# Fitting a helical minibinder to a DUF6145 family protein

A binder for this site has to cover nonpolar helical side chains while accommodating the acidic groups and loop backbone around them. Burying hydrocarbon is generally favorable, whereas taking water away from a polar group is costly unless it finds a new partner. The target is a bacterial DUF6145 family protein, and the binder is a 73-residue minibinder that meets it with its second and third helices.

Target sequence: MYQDKVTLCGSNAYEKKYYLNPDFSGLPEQIKQELQIACVLFTAEVGGVLTLEFDEEGKLNFVTHVEDNDFFYDEIGSELMIKKLRQEKQDFWESLELYYKIFLLGEDEV

Starting binder sequence: NPVEEKEKIIAEVMEEVFQQGVEEGLTPSNLRKLKQLLSLIAFFIKKNGILKFSRRDIRRMAEVILRELKREQ

The predicted pose of the binder on its target:
């Protein structure tokens, strides 16, 4: 049985909205704040939509989406900014991945 | 209140495991990860029915993280 990707959170610069998956609403407040700040600041600088999601292996992926009419989106600059975001908060992302792998990945397996 | 008593037990166990990580020589990076992961385990316990977990269950879950971090360094 294959597991679907699990969305953690996202930020949309077009709508100026932030989303946290309700399944994670009970996270410690400091962790939720850190997630929101990181995502919102990213899309404020880069534009577009950023979604953080866990894949079937438990890796946290930084997925960008750009509307078709956004001609000013800098794809190369956005990749550089993602690399910086991963590196600046590496311990934070790795902790979330380890937590997910150990405690959540097996929750839905048969 | 049994929920409040279980929350106190969770806090006690997490502090004990964190101190064990310090005593076992975890790096500063792994101590930061340990602290965050212990908070996440508390979230997991609360989401999955706080009263279902004994002190022993809580300790074992926290020790899994401690062992994994120690393996990495």
């Amino acid at each position: 049985m294959y597991q679907d990707k699990v969305t953690l959170c996202g930020s949309n610069a077009y709508e100026k909205k932030y989303y946290l998956n309700p399944d994670f609403s009970g996270l410690p407040e400091q962790i939720k704040q850190e997630l929101q700040i990181a995502c919102v600041l990213f899309t404020a600088e880069v534009g577009g939509v950023l979604t953080l999601e866990f894949d079937e292996e438990g890796k946290l992926n930084f997925v960008t989406h750009v509307e078709d009419n956004d001609f000013f989106y800098d794809e190369i600059g956005s990749e550089l900014m993602i690399k910086k975001l991963r590196q600046e908060k590496q311990d934070f992302w790795e902790s979330l991945e380890l937590y997910y792998k150990i405690f959540l990945l097996g929750e839905d397996e048969v | 209140n049994p929920v409040e008593e279980k929350e106190k037990i969770i806090a006690e166990v997490m502090e004990e495991v964190f101190q064990q990580g310090v005593e076992e020589g975890l790096t500063p990076s792994n101590l930061r990860k340990l602290k965050q992961l212990l908070s996440l385990i508390a979230f997991f316990i609360k989401k999955n029915g706080i009263l279902k977990f004994s002190r022993r269950d809580i300790r074992r879950m926290a020790e899994v993280i401690l062992r994994e971090l120690k393996r990495e360094q």

All structures and outcomes here are computed predictions, and none has been measured. Each round mutates the parent, meaning the best design so far, and is compared with it.

## Round 1: V64Y

Problem: How does the binder fare when V64Y puts a large aromatic side chain on helix 3?

Solution: It ranks lower, and the parent stays. V64 rests against target I102, whereas the tyrosine variant cannot be placed on the target with confidence. The ring may be too bulky here, though there are no reliable contacts to confirm that.

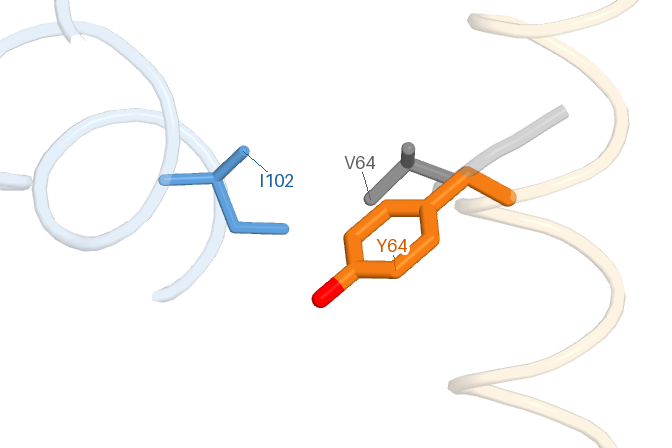
V64Y is shown near target I102, with the old side chain in gray, the new one in orange and the target in blue. Each close-up shows one of several predicted models, with close polar atoms joined by dashes; only those that persist from model to model count as bonds in the text.

## Round 2: Q36I

Problem: Q36I exchanges a polar amide on helix 2 for a branched hydrocarbon. What follows?

Solution: The variant ranks far higher and becomes the parent. Q36 lies against target F92 and S95, while I36 keeps only S95, so added contacts do not explain the gain. Isoleucine is plausibly easier to bury than an amide with unsatisfied hydrogen bonds.

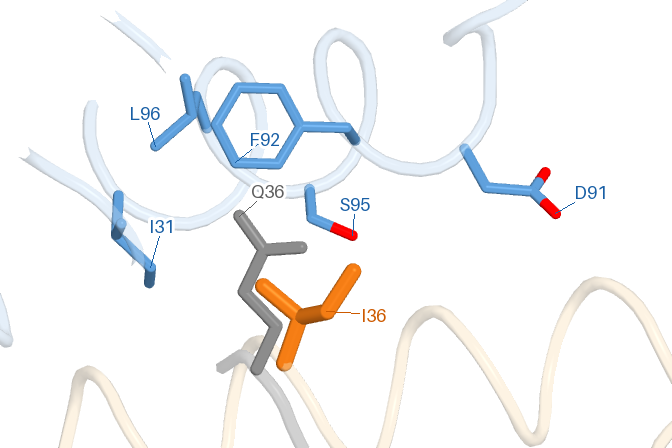
Q36I is shown with target I31, D91, F92, S95 and L96.

## Round 3: I41M and E68A

Problem: What comes of pairing I41M on helix 2 with E68A on helix 3?

Solution: The pair ranks higher, and both mutations carry forward. Binder position 41 still meets target F103, and position 68 still meets target L98. Flexible methionine may fit the ring better, or alanine may spare a charge from sitting against leucine, but neither mutation is tested alone. The gain comes even though binder E72 now lies close to the similarly charged target E94.

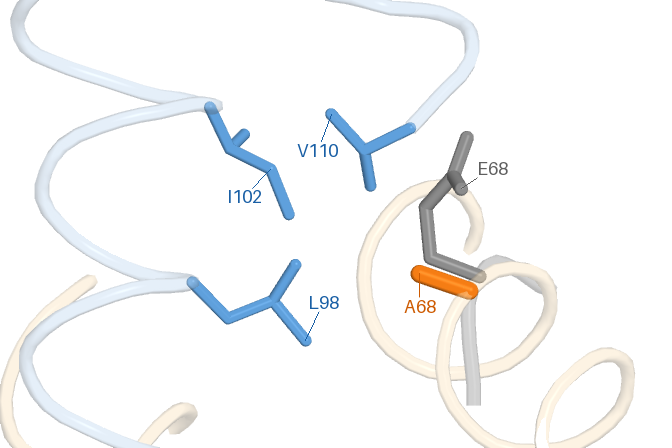
E68A is shown with target L98, I102 and V110.

## Round 4: F43L

Problem: F43L keeps a helix 2 position nonpolar but removes its ring. Where does it rank?

Solution: Far lower, so the parent stands. F43 contacts target Y99 and the target loop residues G26, L27 and P28. Leucine keeps the loop contacts but loses Y99. Its branched shape may suit this surface poorly, despite being just as nonpolar in character.

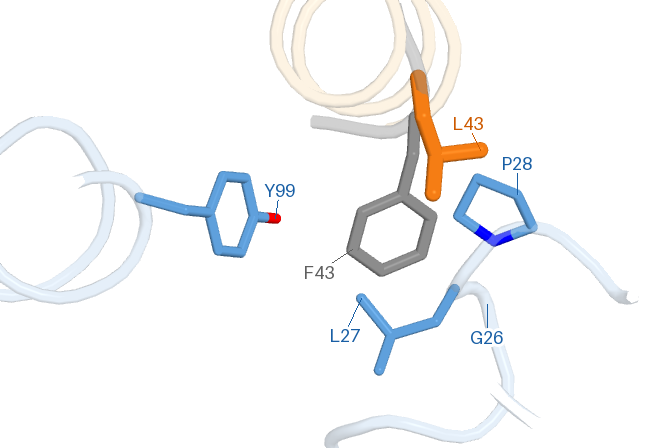
F43L is shown with target G26, L27, P28 and Y99.

## Round 5: S39T

Problem: What is the effect of S39T, which adds a methyl group on helix 2?

Solution: The ranking is essentially unchanged, and the parent is kept. Serine and threonine both only graze target P28, which suggests that the methyl has little surface to bury.

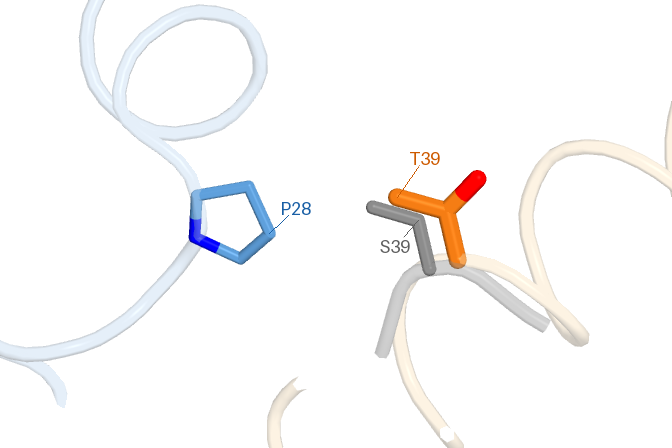
S39T is shown beside target P28.

## Round 6: A42G

Problem: A42G takes a methyl group off helix 2. How does the design respond?

Solution: It ranks about level with the parent and is not adopted. Neither residue has a consistent target contact. Binder F44 gains a contact with target Y99, but neither that nor glycine's tendency to loosen helices shows in the outcome.

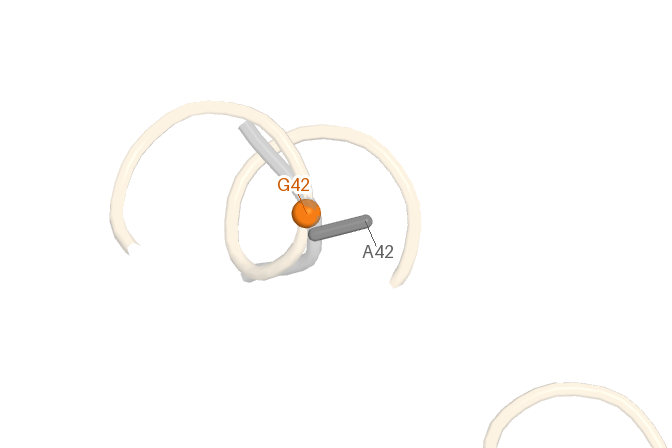
A42G is shown with no target residue near enough to draw.

## Round 7: F43I

Problem: How does F43I, with a side chain that branches next to the helix 2 backbone, compare with the parent?

Solution: It ranks far lower and is set aside. Where phenylalanine reaches target G26, L27, P28 and Y99, isoleucine retains only P28. Together with F43L, this suggests that branched aliphatic groups fit badly against the loop.

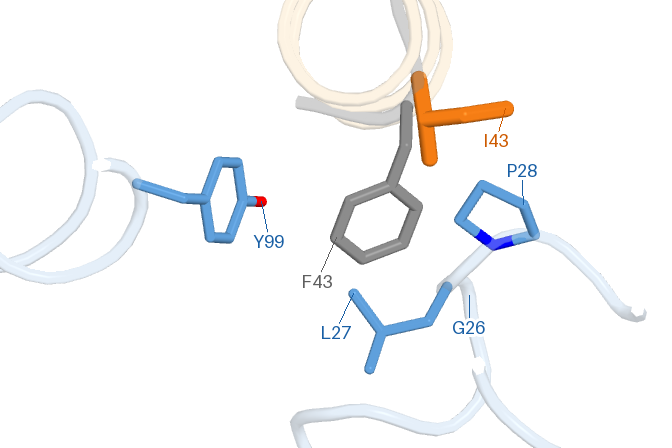
F43I is shown with target G26, L27, P28 and Y99.

## Round 8: F43G and E72N

Problem: F43G removes a side chain from helix 2, and E72N removes a charge from helix 3. What is their joint effect?

Solution: This design ranks higher and is the new parent. G43 gives up the ring's contacts and merely brushes target G26. N72 lightly touches target V110, and the like-charge pairing with target E94 is gone. Elsewhere, binder L40 gains target L96, and binder R71 gains target E109.

Relief of repulsion may help, and glycine may let the helix settle in a way that leucine and isoleucine do not. Since the mutations arrive together, neither can take the credit.

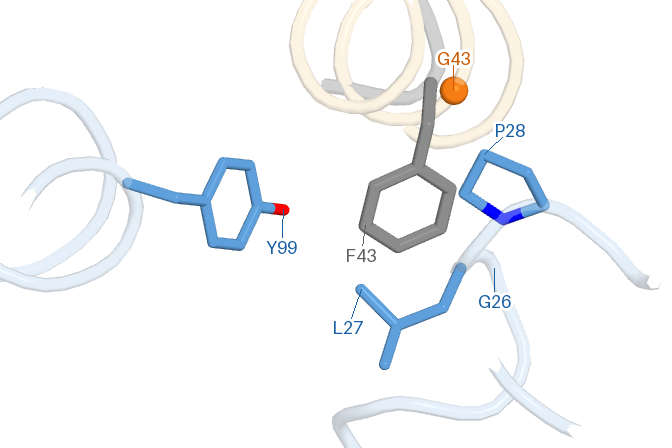
F43G is shown with target G26, L27, P28 and Y99.

## Round 9: P2E and K47Y

Problem: What happens with P2E on helix 1 and K47Y on helix 2?

Solution: The rank hardly moves, and the parent remains. Binder position 2 has no lasting target contact either way. K47 hydrogen bonds to the backbone of target D23 and lies against target G26, while tyrosine keeps only G26. That hydrogen bond appears dispensable.

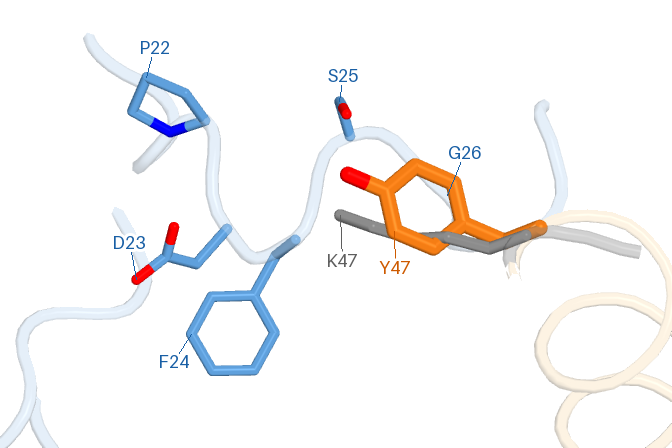
K47Y is shown along target residues P22 to G26.

## Round 10: S39N and I65L

Problem: S39N adds an amide to helix 2, while I65L moves a branch point on helix 3. How do they fare?

Solution: They rank about even with the parent, and neither is kept. S39 skims target P28 and I31, and N39 skims only P28. Leucine at 65 preserves the contact with target F103, which seems to accept either isomer.

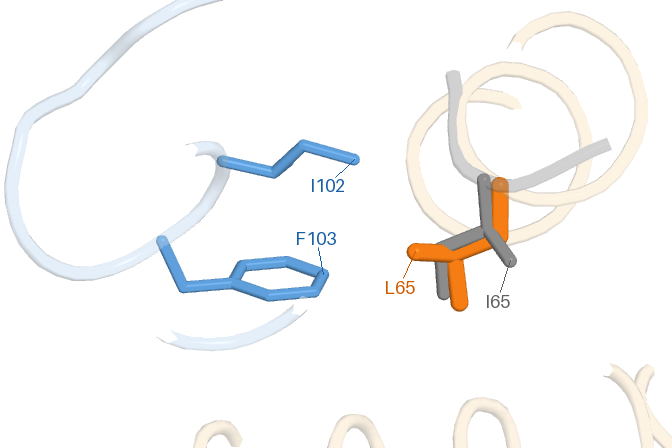
I65L is shown with target I102 and F103.

## Round 11: S39R

Problem: Where does S39R rank, with its long, positively charged side chain on helix 2?

Solution: About where the parent does, so serine stays. Arginine trades faint contacts with target P28 and I31 for a hydrogen bond to target Q30. At the rim of an interface, such a bond may be worth little more than the bonds to water it replaces.

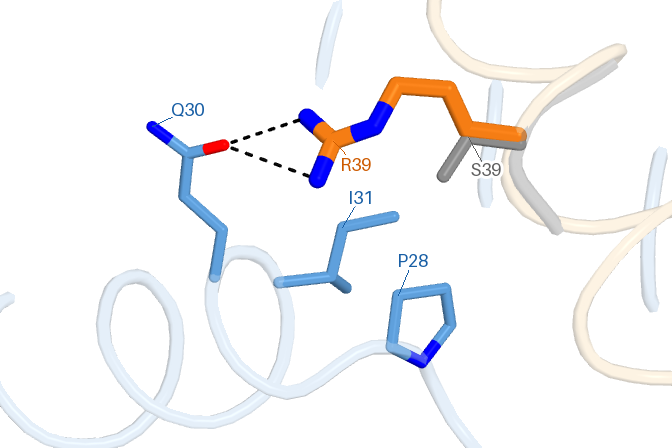
S39R is shown with target P28, Q30 and I31.

## Round 12: K47Q

Problem: K47Q replaces a charged amine on helix 2 with a neutral amide. What is the result?

Solution: The two designs roughly tie, and the parent is retained. Glutamine loses the hydrogen bond to the backbone of target D23 and makes only glancing contact with D23 and G26. As in round 9, lysine's bond seems to contribute little.

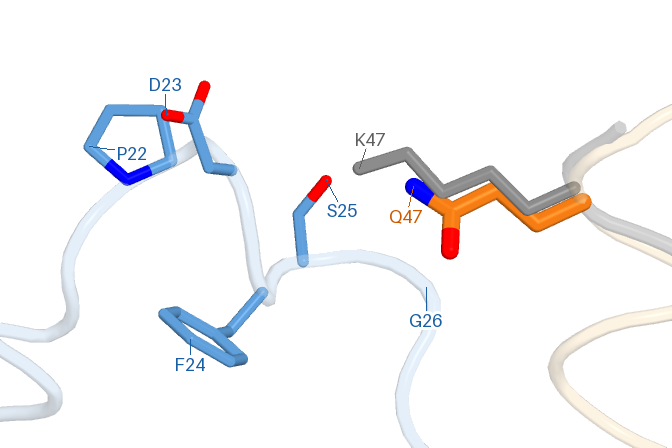
K47Q is shown along target residues P22 to G26.

## Round 13: L40Q and K47L

Problem: On helix 2, L40Q adds a polar group and K47L removes one. How does the exchange turn out?

Solution: The variant ranks far lower and is dropped. In the parent, L40 nestles among target I31, L96 and Y99, and K47 reaches target D23 and G26. The variant has no reliably predicted binding arrangement. Because other replacements of K47 are tolerated, an amide in that nonpolar cluster is the likelier cause, although L40Q is not isolated.

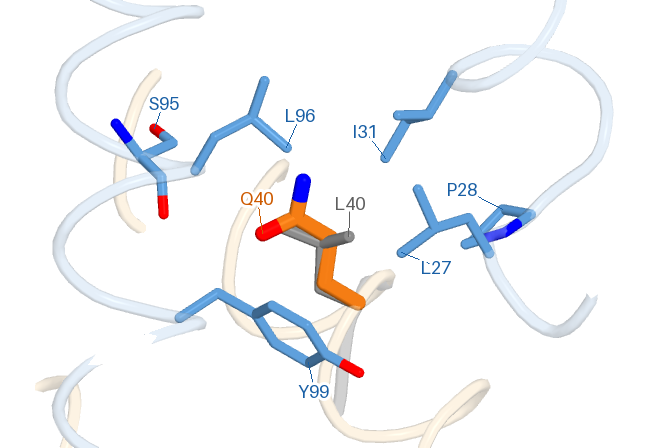
L40Q is shown with target L27, P28, I31, S95, L96 and Y99, with the variant overlaid on the parent's pose.

## Round 14: I36S and M61I

Problem: What do I36S on helix 2 and M61I on helix 3 do together?

Solution: They send the design far lower, and the parent holds. I36 sits firmly against target S95, whereas serine only grazes target I31 and S95. Binder position 61 keeps its contact with target F103. Losing nonpolar bulk at 36 is an explanation consistent with round 2, but a cost from M61I cannot be excluded.

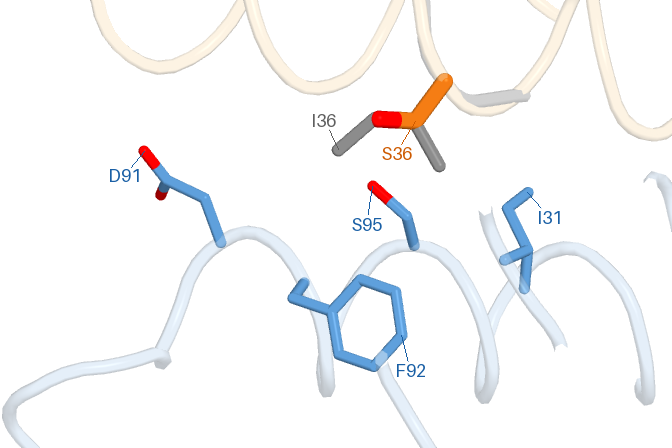
I36S is shown with target I31, D91, F92 and S95.

## Round 15: F44Y and R60K

Problem: F44Y adds a hydroxyl on helix 2, and R60K swaps basic residues on helix 3. How does the pair rank?

Solution: It is on a par with the parent and is not carried forward. Either ring at 44 leans on target F103, and neither residue at 60 consistently reaches the target. There seems to be room for the hydroxyl.

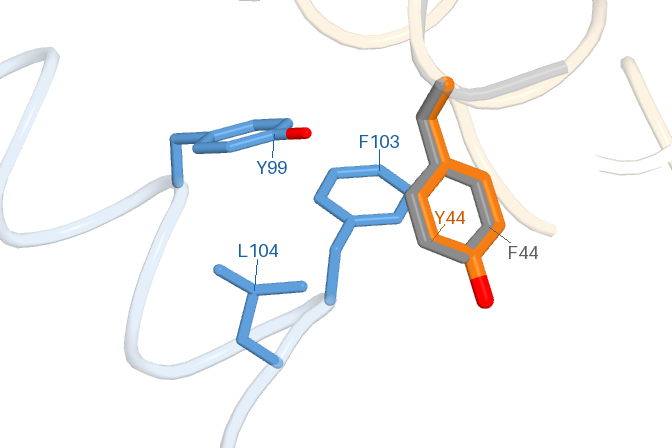
F44Y is shown with target Y99, F103 and L104.

## Round 16: M14Q and S39P

Problem: What follows from M14Q on helix 1 combined with S39P on helix 2?

Solution: The ranking stays much the same, and the parent is kept. Binder position 14 has no stable target contact before or after, and P39 keeps serine's light touch on target P28 but not I31. Binder F44 gains target L104 and binder V64 gains target D108, while binder R71 loses target E109. Proline often disrupts helices, and the contacts do not explain why it is tolerated here.

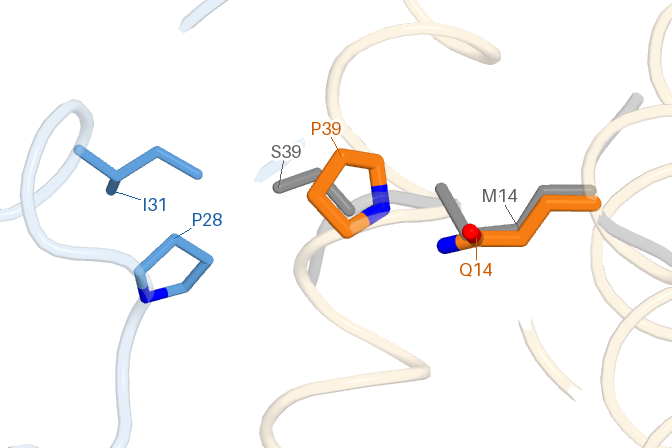
S39P and M14Q are shown with target P28 and I31.

## Round 17: F44Y and V64A

Problem: How does the design fare when F44Y on helix 2 accompanies V64A on helix 3?

Solution: It ranks about the same, so neither mutation is adopted. Y44 keeps target F103 and adds target L104, A64 has only slight contact with valine's partner, target I102, and binder R71 loses target E109. These shifts may be minor or may offset each other. Set beside round 1, position 64 seems to accept shrinking more readily than a large ring.

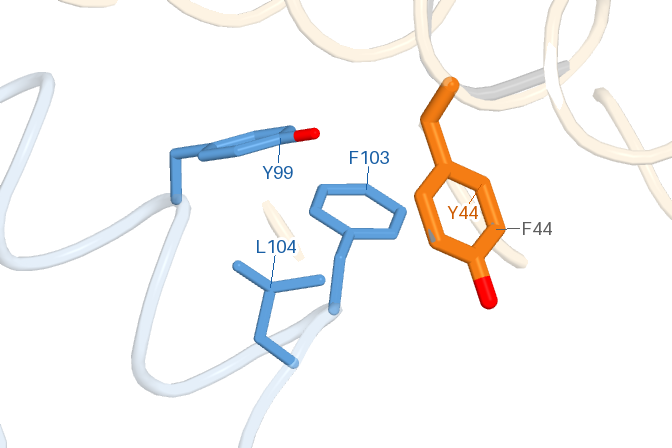
F44Y is shown with target Y99, F103 and L104.

## The resulting design

The best design is the parent from round 8, carrying Q36I, I41M, F43G, E68A and E72N. It ranks far higher than the start, and its interface is predicted with confidence.

Final binder sequence: NPVEEKEKIIAEVMEEVFQQGVEEGLTPSNLRKLKILLSLMAGFIKKNGILKFSRRDIRRMAEVILRALKRNQ

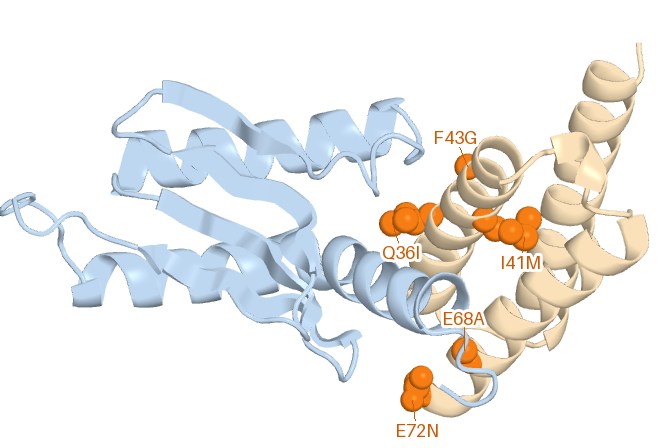
The whole final complex is shown with the target in pale blue, the binder in pale orange and the side chains that differ from the start as orange spheres.

## What this target wants from a binder

The predictions favor a nonpolar face on helix 2, with I36 against target S95, L37 against target S95, L98 and Y99, and L40 among target I31, L96 and Y99. Isoleucine at 36 has the clearest individual support. Binder M41, F44, M61 and I65 surround target F103, with tyrosine tolerated at 44 and leucine at 65. On helix 3, a modest side chain at 64 meets target I102, while A68 and L69 cover target L98.

At the acidic edge, binder S29 and R32 pair with target D91, and binder K33 with target E94, although no round tests them. The favored design is uncharged at binder positions 68 and 72 and has glycine at 43, each introduced alongside another mutation. Binder positions 39 and 47 accept varied side chains without a clear gain.

The predictions argue against tyrosine at binder position 64 and leucine or isoleucine at 43. Less directly, they disfavor polar residues at 36 and 40, and negative charge near target E94.